Engineer: What is the target?

Analyst: It is the ribonuclease P protein component from a Patescibacteria bacterium, perhaps one domain of it. In bacteria, this protein helps an RNA enzyme mature transfer RNA.

Engineer: Here are the two starting sequences.
Target: MLKKINIIRLKKEFEEIRTRGEIHQSPIFGLVTLDIRSEGESRFGFVISKKISKKAVVRNKIRRLLAESVRVNLKNIKKGYLVLFLVKKEIIGMKFGEVETEVKRMFERMGIKKQEKRLGVEG
Starting binder, 81 residues: QEEEEEYTAEEAEEVLAELGYNISIDVLAAIIEEFFGEKSWDVDLSIMDPDGNEVVIIIRRDANGNITVIIRPADEEEEEQ

Folding the sequences together gives this model.
């Protein structure tokens, strides 16, 4: 019965996020990042409330903008994270370039991007 | 519009696991409640896997705390370009 053990571990990880302040806020979304100690690629979820819009077309547009913004930033993302975007109403009407820039900024701020280091490191 | 099957949280986890998504609906619900500060809510959750595939999960928590989940493919129409 491994399912119960997995649930306990995820709840513990959530509590650690709250304790450490790992929830990151931007004007257009909140981000919750979990280090799930996996060697697999990071996974991304987009949470869009019907309070933002009751129109599925609008919510799907927001979803597509966020997914593409993540996709163009995947090459340098560390492995082993679960990242949830909790979308705010302020994202409505934004263009791809604006959303993509905010995603990139938040990924750098959260420390989930790989660092590129130049060869020939000096002291 | 059409009738879609509604799952409990446990049933949805089983369906999602068969689709390759190991997701705890109860943990997601706790995160959603904590962030939005509301006990009842209705959200679309889209999960993007490493291969670029997506699944759309509609998660609803009513005033009594009951969770209902609907799972659908992410491929939606295109607005004809």
């Amino acid at each position: 019965m491994l399912k119960k053990i997995n649930i306990i571990r995820l709840k513990k990880e959530f509590e650690e996020i709250r304790t450490r302040g790992e929830i990151h806020q931007s004007p257009i979304f909140g981000l919750v990042t979990l280090d799930i100690r996996s060697e697999g690629e990071s996974r991304f979820g987009f949470v869009i409330s019907k309070k933002i819009s009751k129109k599925a077309v609008v919510r799907n547009k927001i979803r597509r903008l966020l997914a593409e913004s993540v996709r163009v930033n995947l090459k340098n993302i560390k492995k082993g994270y679960l990242v949830l975007f909790l979308v705010k109403k302020e994202i409505i009407g934004m263009k791809f370039g604006e959303v993509e820039t905010e995603v990139k900024r938040m990924f750098e701020r959260m420390g989930i991007k790989k660092q590129e280091k130049r060869l020939g490191v000096e002291g | 519009q059409e009738e879609e099957e509604e799952y409990t949280a446990e049933e949805a986890e089983e369906v999602l696991a068969e689709l390759g998504y190991n997701i705890s609906i109860d943990v997601l619900a706790a995160i959603i409640e904590e962030f939005f500060g509301e006990k009842s809510w209705d959200v679309d959750l889209s999960i993007m896997d490493p291969d670029g595939n997506e699944v759309v999960i509609i998660i609803r928590r009513d005033a009594n705390g009951n969770i209902t989940v609907i799972i659908r493919p992410a491929d939606e129409e295109e607005e004809e370009q």

Engineer: What does the site look like?

Analyst: It mixes greasy and positively charged surface. The target offers hydrophobic residues such as Phe14, Val47, Leu84 and Leu86, ringed by basic ones such as Lys11, Lys50, Lys51, Arg59 and Arg63. The binder's helix 2 covers much of the greasy part, while its strand 1 pairs with the target strand around Phe44 to Lys50. Structures and outcomes alike are computed: a model's judgement of the interface, not a laboratory assay, decides each label.

Engineer: Could Ala30→Ser + Leu45→Val give the binder a tighter hold on the target? Ala30, in helix 2, has no steady contact; Leu45, in strand 1, sits on the target's Gly45.

Analyst: Yes, a tighter hold is predicted, and this variant becomes the baseline. Val45 now rests on the target's Val47, and the binder's Met48 gains Phe44. Ser30 still touches nothing steadily. The valine-to-valine contact may help, but the substitutions aren't separated.

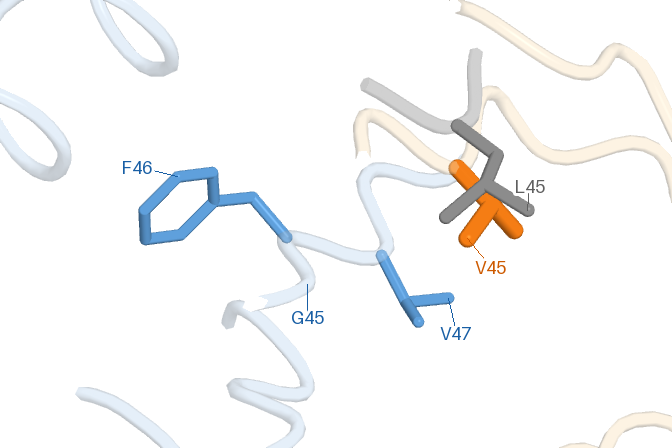
Leu45→Val near the target's Gly45, Phe46 and Val47, with the old side chain gray, the new one orange and the target blue. Only one of the repeated predictions is pictured each time, with dashes for its possible hydrogen bonds; the text goes by what most predictions agree on, which may be fewer bonds.

Engineer: In the computational model, does Glu34→Asp + Ser46→Ala tighten or loosen the complex? Glu34, in helix 2, leans on the target's Ile23. Ser46, in strand 1, shares a backbone hydrogen bond with Phe46 and packs against Phe46 and Arg63.

Analyst: It loosens the modelled complex, so the baseline stays. Ala46 keeps every Ser46 contact. Asp34 gains a salt bridge with the target's Arg18, but both it and the binder's Phe35 lose Ile23, which may cost more than the new charge pair returns.

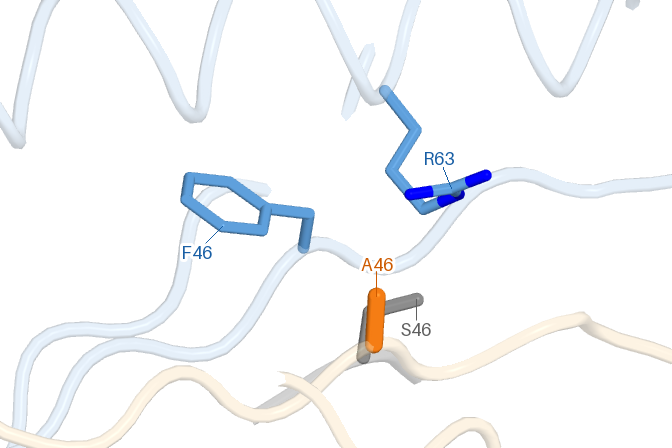
Ser46→Ala beside the target's Phe46 and Arg63.

Engineer: How is the thermodynamic favourability of binding affected by Ile23→Met + Phe35→Leu? Ile23, in a loop, touches the target's Leu82; Phe35, in helix 2, covers Ile23, Gly30, Leu86 and Lys88.

Analyst: It is predicted to go down sharply, and the baseline stays. Met23 finds no steady partner, Leu35 reaches only Val32 and Leu86, and Tyr21 loses Arg43. The whole binder shifts, so the loss can't be pinned on either substitution.

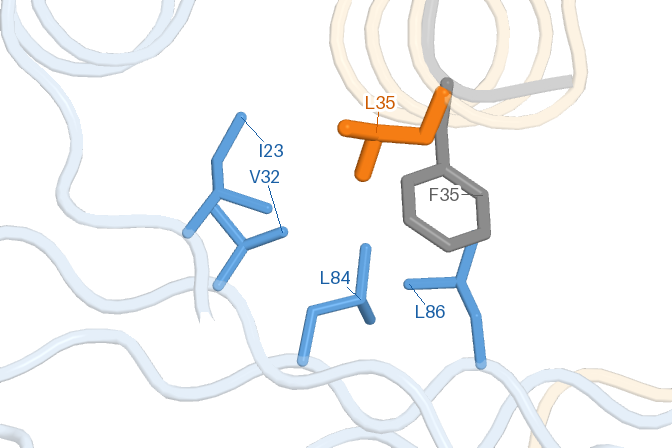
Phe35→Leu near the target's Ile23, Val32, Leu84 and Leu86, with the old binder laid onto the new pose.

Engineer: Could Ile31→Met + Phe35→Leu + Ile47→Ala give a tighter hold? Ile31, in helix 2, packs on the target's Leu34 and Leu86. Phe35 is as before, and Ile47, in strand 1, only grazes Arg43, Phe44, Gly45 and Leu82.

Analyst: No, the hold is predicted to stay similar, and the baseline stands. Met31 reaches Phe14, Val32 and Leu84, Leu35 loses only Lys88, and Ala47 meets Leu10. The pose shifts, and gains and losses may simply balance.

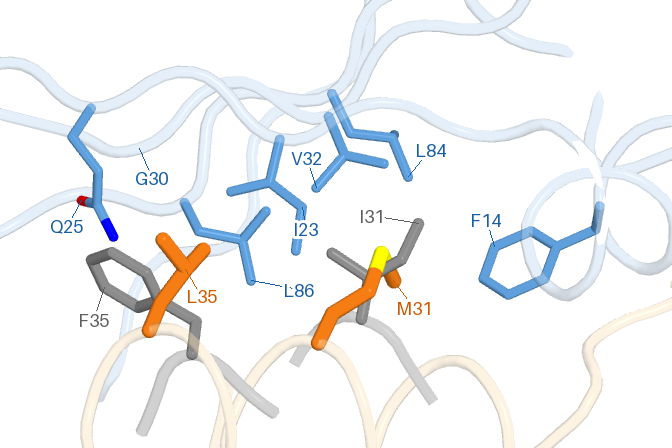
Ile31→Met and Phe35→Leu near the target's Phe14, Ile23, Gln25, Gly30, Val32, Leu84 and Leu86.

Engineer: Does Ser24→His + Ser46→Gln + Met48→Ala tighten or loosen the modelled complex? Ser24, in a loop, has no steady contact. Ser46 is as before. Met48, in strand 1, packs on the target's Phe44, Phe46, Ala67 and Val70 and bonds to Phe44 through the backbone.

Analyst: It loosens it greatly in the model, and the baseline stays. His24 meets Lys11 and Gln46 hydrogen-bonds to Arg63, yet Ala48 keeps little beyond its backbone bond. Losing methionine's large hydrophobic side chain is the likeliest cause, though not an isolated one.

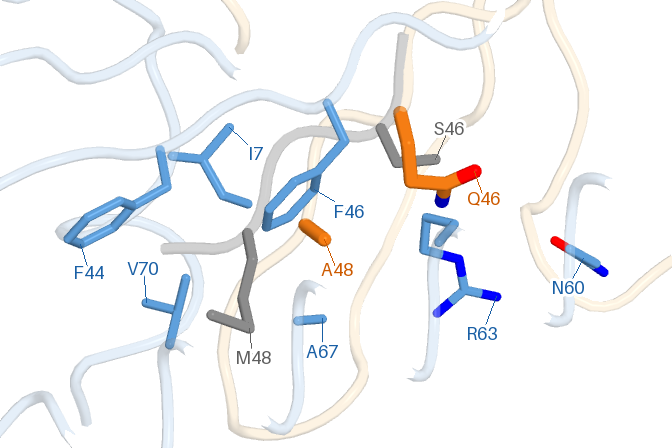
Ser46→Gln and Met48→Ala near the target's Ile7, Phe44, Phe46, Asn60, Arg63, Ala67 and Val70.

Engineer: How is favourability affected by Ile32→Val + Ile47→Thr? Ile32, in helix 2, packs on the target's Val47; Ile47 makes only its faint contacts.

Analyst: It is predicted to be essentially unaffected, and the baseline stays. Val32 loses its steady contact, while Thr47 hydrogen-bonds to the backbone of the target's Ile8 and packs on Leu10. The pose shifts, so these may offset each other.

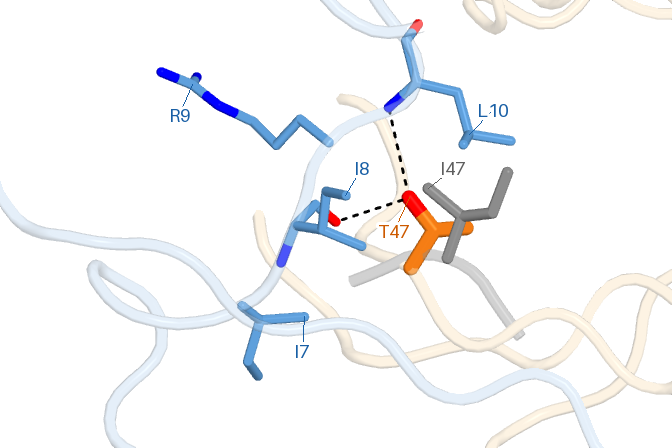
Ile47→Thr near the target's Ile7, Ile8, Arg9 and Leu10, with the old binder laid onto the new pose.

Engineer: Could Ile23→Glu + Ser24→His + Asp42→Pro tighten the hold? Ile23 packs on the target's Leu82 and Ser24 on nothing steady. Asp42, in strand 1, holds Lys50 by a backbone hydrogen bond, packing and a salt bridge.

Analyst: No, a much looser hold is predicted, and the baseline stays. Glu23 pairs with the target's Arg43 and His24 touches Leu10, but Pro42 only packs on Lys50. Proline has no negative charge to offer that lysine, a probable part of the loss.

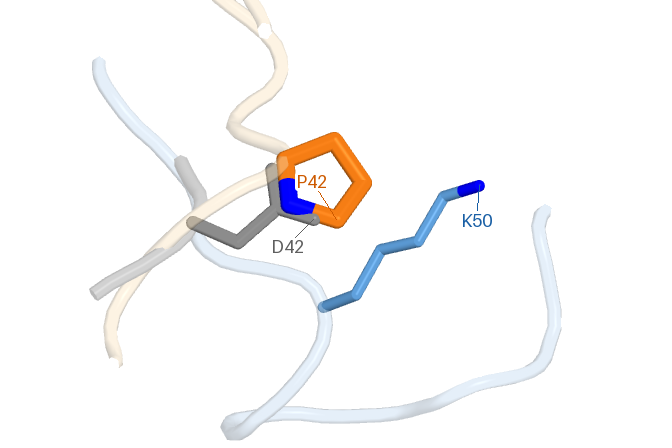
Asp42→Pro beside the target's Lys50.

Engineer: Does Ile47→Val + Ile58→Val tighten or loosen the complex? Ile47 has its faint contacts, and Ile58, in strand 2, grazes the target's Lys50.

Analyst: It loosens the modelled complex, leaving the baseline in place. Both valines still make only faint contacts. Elsewhere Glu34 loses Ile23 and Met48 loses Phe44, while Glu38 gains Lys51. These small changes don't clearly explain the result.

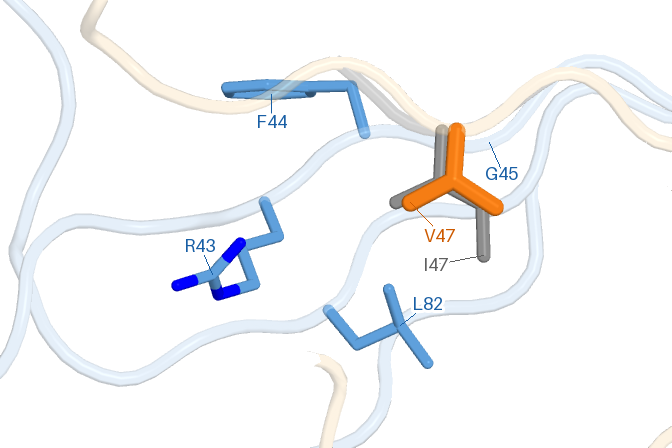
Ile47→Val near the target's Arg43, Phe44, Gly45 and Leu82.

Engineer: How is favourability affected by Asn22→Pro + Asp42→Glu + Pro50→Ser? Asn22, in a loop, grazes the target's Ile36 and Arg43. Asp42 grips Lys50, and Pro50, in a loop, packs on Glu41.

Analyst: It is predicted to go up, so this variant becomes the baseline. Pro22 packs on Leu10 and bonds to Arg43 through its backbone. Glu42 keeps the whole grip on Lys50, and Ser50 stays on Glu41. Proline's nonpolar ring suits Leu10, which may help, but the three arrive together.

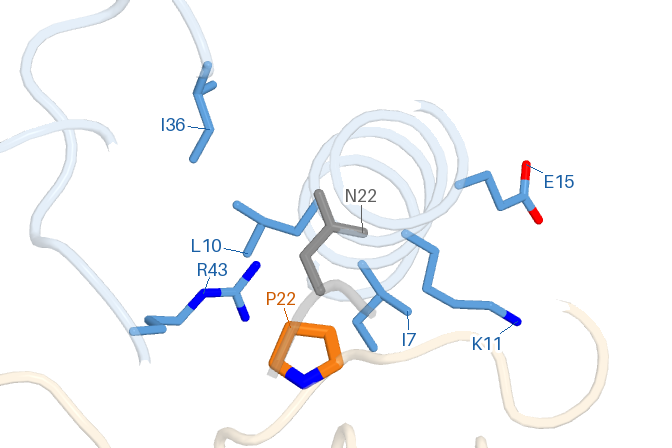
Asn22→Pro near the target's Ile7, Leu10, Lys11, Glu15, Ile36 and Arg43.

Engineer: Could Phe35→Tyr + Glu78→Asp give a tighter hold? Phe35 now covers the target's Gly30, Leu86 and Lys88; Glu78, in a loop, has a salt bridge with Arg64.

Analyst: No, the predicted hold stays similar, and so does the baseline. Tyr35 keeps Leu86 alone. Asp78 loses Arg64, perhaps because its side chain is shorter, while Ala74 gains a backbone hydrogen bond to Arg63.

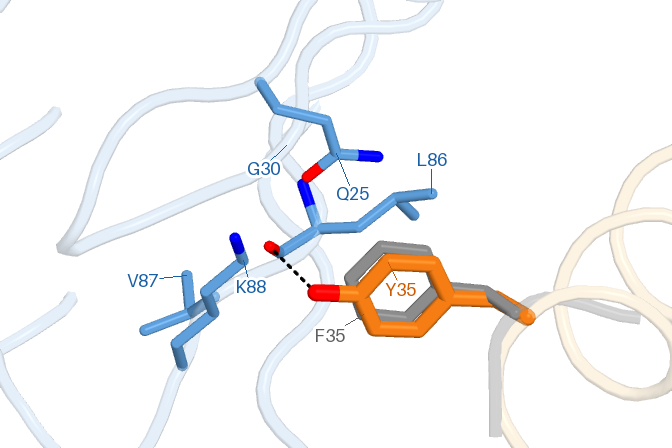
Phe35→Tyr near the target's Gln25, Gly30, Leu86, Val87 and Lys88.

Engineer: Does Ile23→Met + Glu38→Trp tighten or loosen the complex? Ile23 now packs on the target's Phe14. Glu38, in a loop, packs on Lys51 and forms a salt bridge with it.

Analyst: Neither; the modelled complex scarcely changes in strength, and the baseline stays. Met23 keeps Phe14. Trp38 gives up the salt bridge but covers Ser49 and Lys51, and its broad surface may compensate for the lost charge.

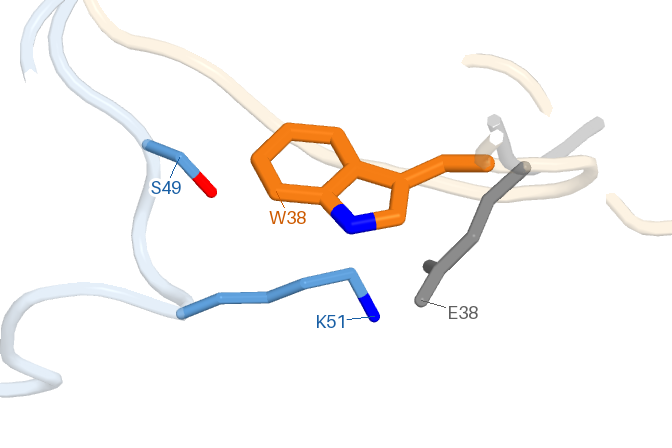
Glu38→Trp beside the target's Ser49 and Lys51.

Engineer: How is favourability affected by Val27→Arg + Glu76→Lys? Val27, in helix 2, packs on the target's Phe14 and Glu15; Glu76, in a loop, has no steady contact.

Analyst: It is predicted to go down, and the baseline stays. Arg27 swings to Leu34, Lys76 touches nothing, and the pose shifts, costing Glu13 its salt bridge with Lys11. Both substitutions add positive charge opposite an already basic target, a plausible handicap.

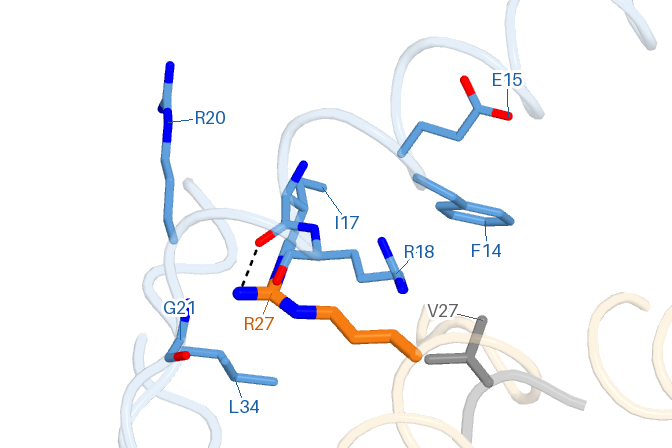
Val27→Arg near the target's Phe14, Glu15, Ile17, Arg18, Arg20, Gly21 and Leu34.

Engineer: Could Phe35→Tyr + Ser46→Gly give a tighter hold? Phe35 covers the target's Gly30, Leu86 and Lys88; Ser46 has its backbone bond to Phe46 and packs on Phe46 and Arg63.

Analyst: Yes, a tighter hold is predicted, and this variant becomes the baseline. Tyr35 keeps Leu86, Gly46 keeps only the backbone bond, and Ser50 gains a backbone pairing with Ser42. Fewer direct contacts don't explain a gain, and glycine's share isn't isolated.

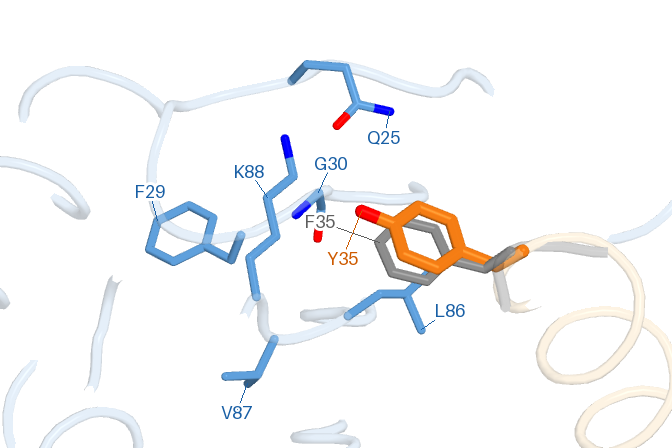
Phe35→Tyr near the target's Gln25, Phe29, Gly30, Leu86, Val87 and Lys88.

Engineer: Does Glu13→Leu + Ile31→Arg + Glu80→Asn tighten or loosen the complex? Glu13, in helix 1, packs on and salt-bridges the target's Lys11. Ile31 grazes Ile17, Leu84 and Leu86, and Glu80, in a loop, touches nothing steadily.

Analyst: It loosens the modelled complex greatly, and the baseline stays. Leu13 still packs on Lys11 without the salt bridge. Arg31 hydrogen-bonds to the backbone of Gly21 and packs on Ile23 and Val32; Asn80 finds nothing. Trading negative charge for positive probably suits this basic target badly.

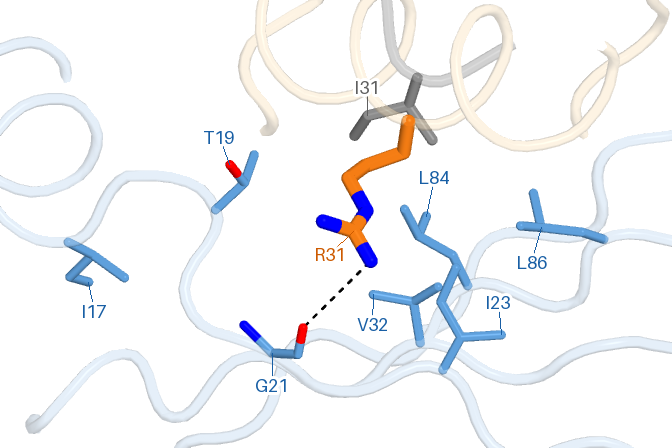
Ile31→Arg near the target's Ile17, Thr19, Gly21, Ile23, Val32, Leu84 and Leu86.

Engineer: How is favourability affected by Ile23→Leu + Glu38→Asn + Glu79→Met? Ile23 packs on the target's Phe14, Glu38 salt-bridges Lys51, and Glu79, in a loop, has no steady contact.

Analyst: It is predicted to go down, and the baseline stays. Leu23 and Met79 find no steady contact, and Asn38 merely grazes Lys51. Asparagine has neither glutamate's charge nor tryptophan's breadth, which may contribute.

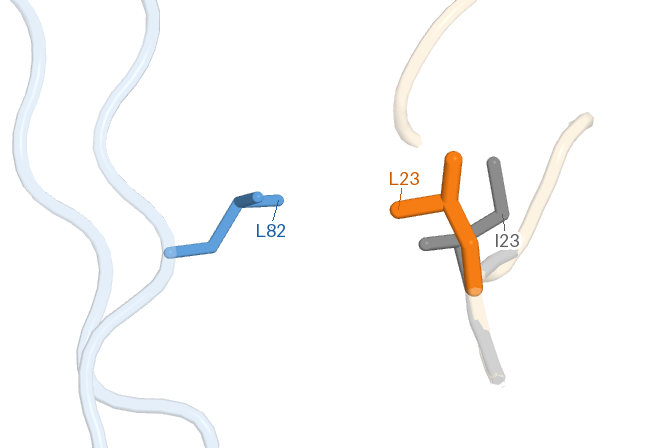
Ile23→Leu near the target's Leu82, with the old binder laid onto the new pose.

Engineer: Could Ser50→Asn + Glu80→Arg tighten the hold? Ser50 hydrogen-bonds to the target's Glu41, packs on it, and pairs with Ser42 through the backbone; Glu80 has no steady contact.

Analyst: No, a looser hold is predicted, and the baseline stays. Asn50 switches to a hydrogen bond with Lys4, Arg80 touches nothing, and the pose shifts. Ser24 loses Phe14 and Glu15. Asparagine's larger size may disturb the serine's arrangement.

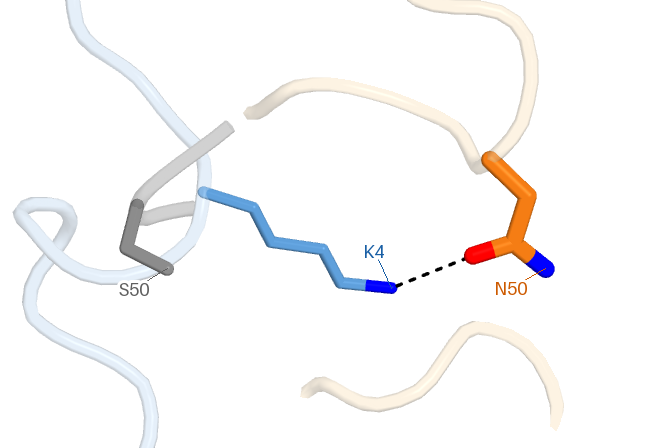
Ser50→Asn near the target's Lys4, with the old binder laid onto the new pose.

Engineer: Does Ile23→Phe + Val27→Gln tighten or loosen the complex? Ile23 packs on the target's Phe14, and Val27 on Phe14 and Glu15.

Analyst: It loosens it greatly in the model, and the baseline stays. Phe23 only grazes Ile8 and Phe14, while Gln27 keeps valine's contacts. Ser30 loses a hydrogen bond to Arg18. Phenylalanine may be too bulky here, though neither substitution is tested alone.

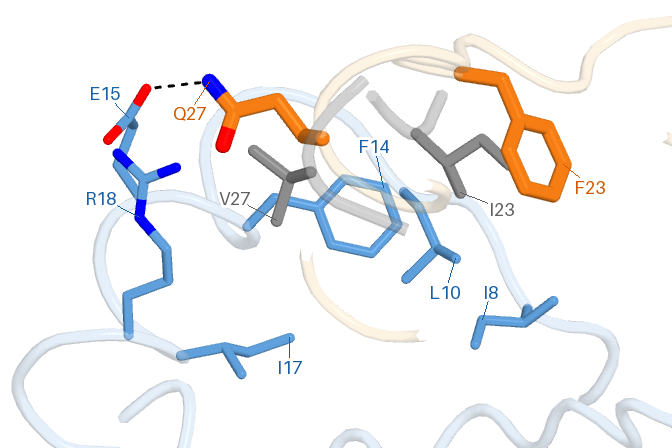
Ile23→Phe and Val27→Gln near the target's Ile8, Leu10, Phe14, Glu15, Ile17 and Arg18.

Engineer: How is favourability affected by Ile32→Asp + Tyr35→Arg + Gly46→Pro? Ile32 packs on the target's Val47, Tyr35 on Leu86, and Gly46 has its backbone bond to Phe46.

Analyst: It is predicted to fall steeply, and the baseline stays. The model can't place this complex reliably, so no new contacts can be read. Putting charged side chains against Val47 and Leu86 is a likely problem.

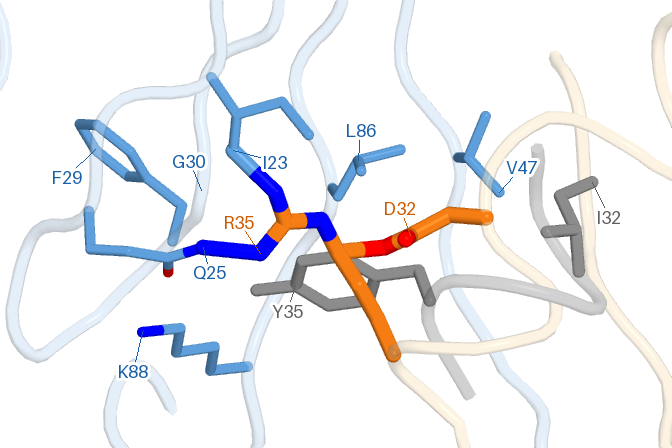
Ile32→Asp and Tyr35→Arg near the target's Ile23, Gln25, Phe29, Gly30, Val47, Leu86 and Lys88.

Engineer: Which design is best overall?

Analyst: The variant with Phe35→Tyr + Ser46→Gly, built on the two earlier gains. Its predicted binding is far better than the start's.
Final binder: QEEEEEYTAEEAEEVLAELGYPISIDVLASIIEEYFGEKSWEVDVGIMDSDGNEVVIIIRRDANGNITVIIRPADEEEEEQ

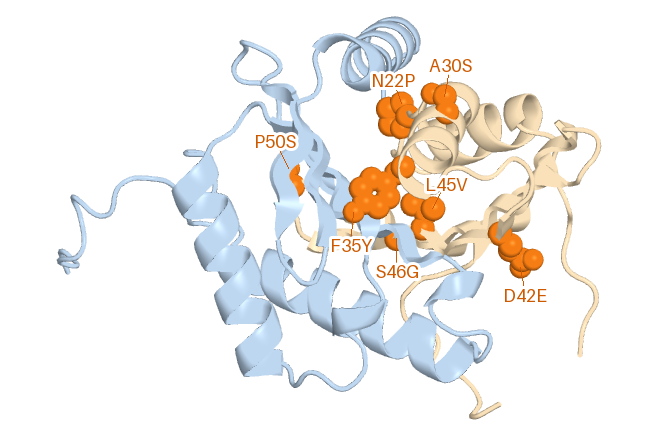
The whole final complex, target pale blue and binder pale orange, with side chains that differ from the start as orange spheres.

Engineer: What does this target want from a binder?

Analyst: The predictions favor hydrophobic side chains facing its greasy patch: Val27 on Phe14, Ile32 on Val47, and Met48 across Phe44, Phe46, Ala67 and Val70. Position 35 favors an aromatic; leucine there gives mixed results. Position 31 accepts isoleucine or methionine, but arginine appears in a much weaker variant.

Acids suit the basic rim: Glu13 for Lys11, Glu42 for Lys50, Asp44 for Arg59 and Glu54 for Arg63. Glu38 serves Lys51, though tryptophan also passes there. In the strand, Val45 and Gly46 both arrive with gains, as do Pro22 and Ser50 in the loops.

What to avoid is added positive charge, charge against the greasy patch, and proline at strand positions 42 and 46. Most of these substitutions were tested in company, so each lesson is a lean, not a rule.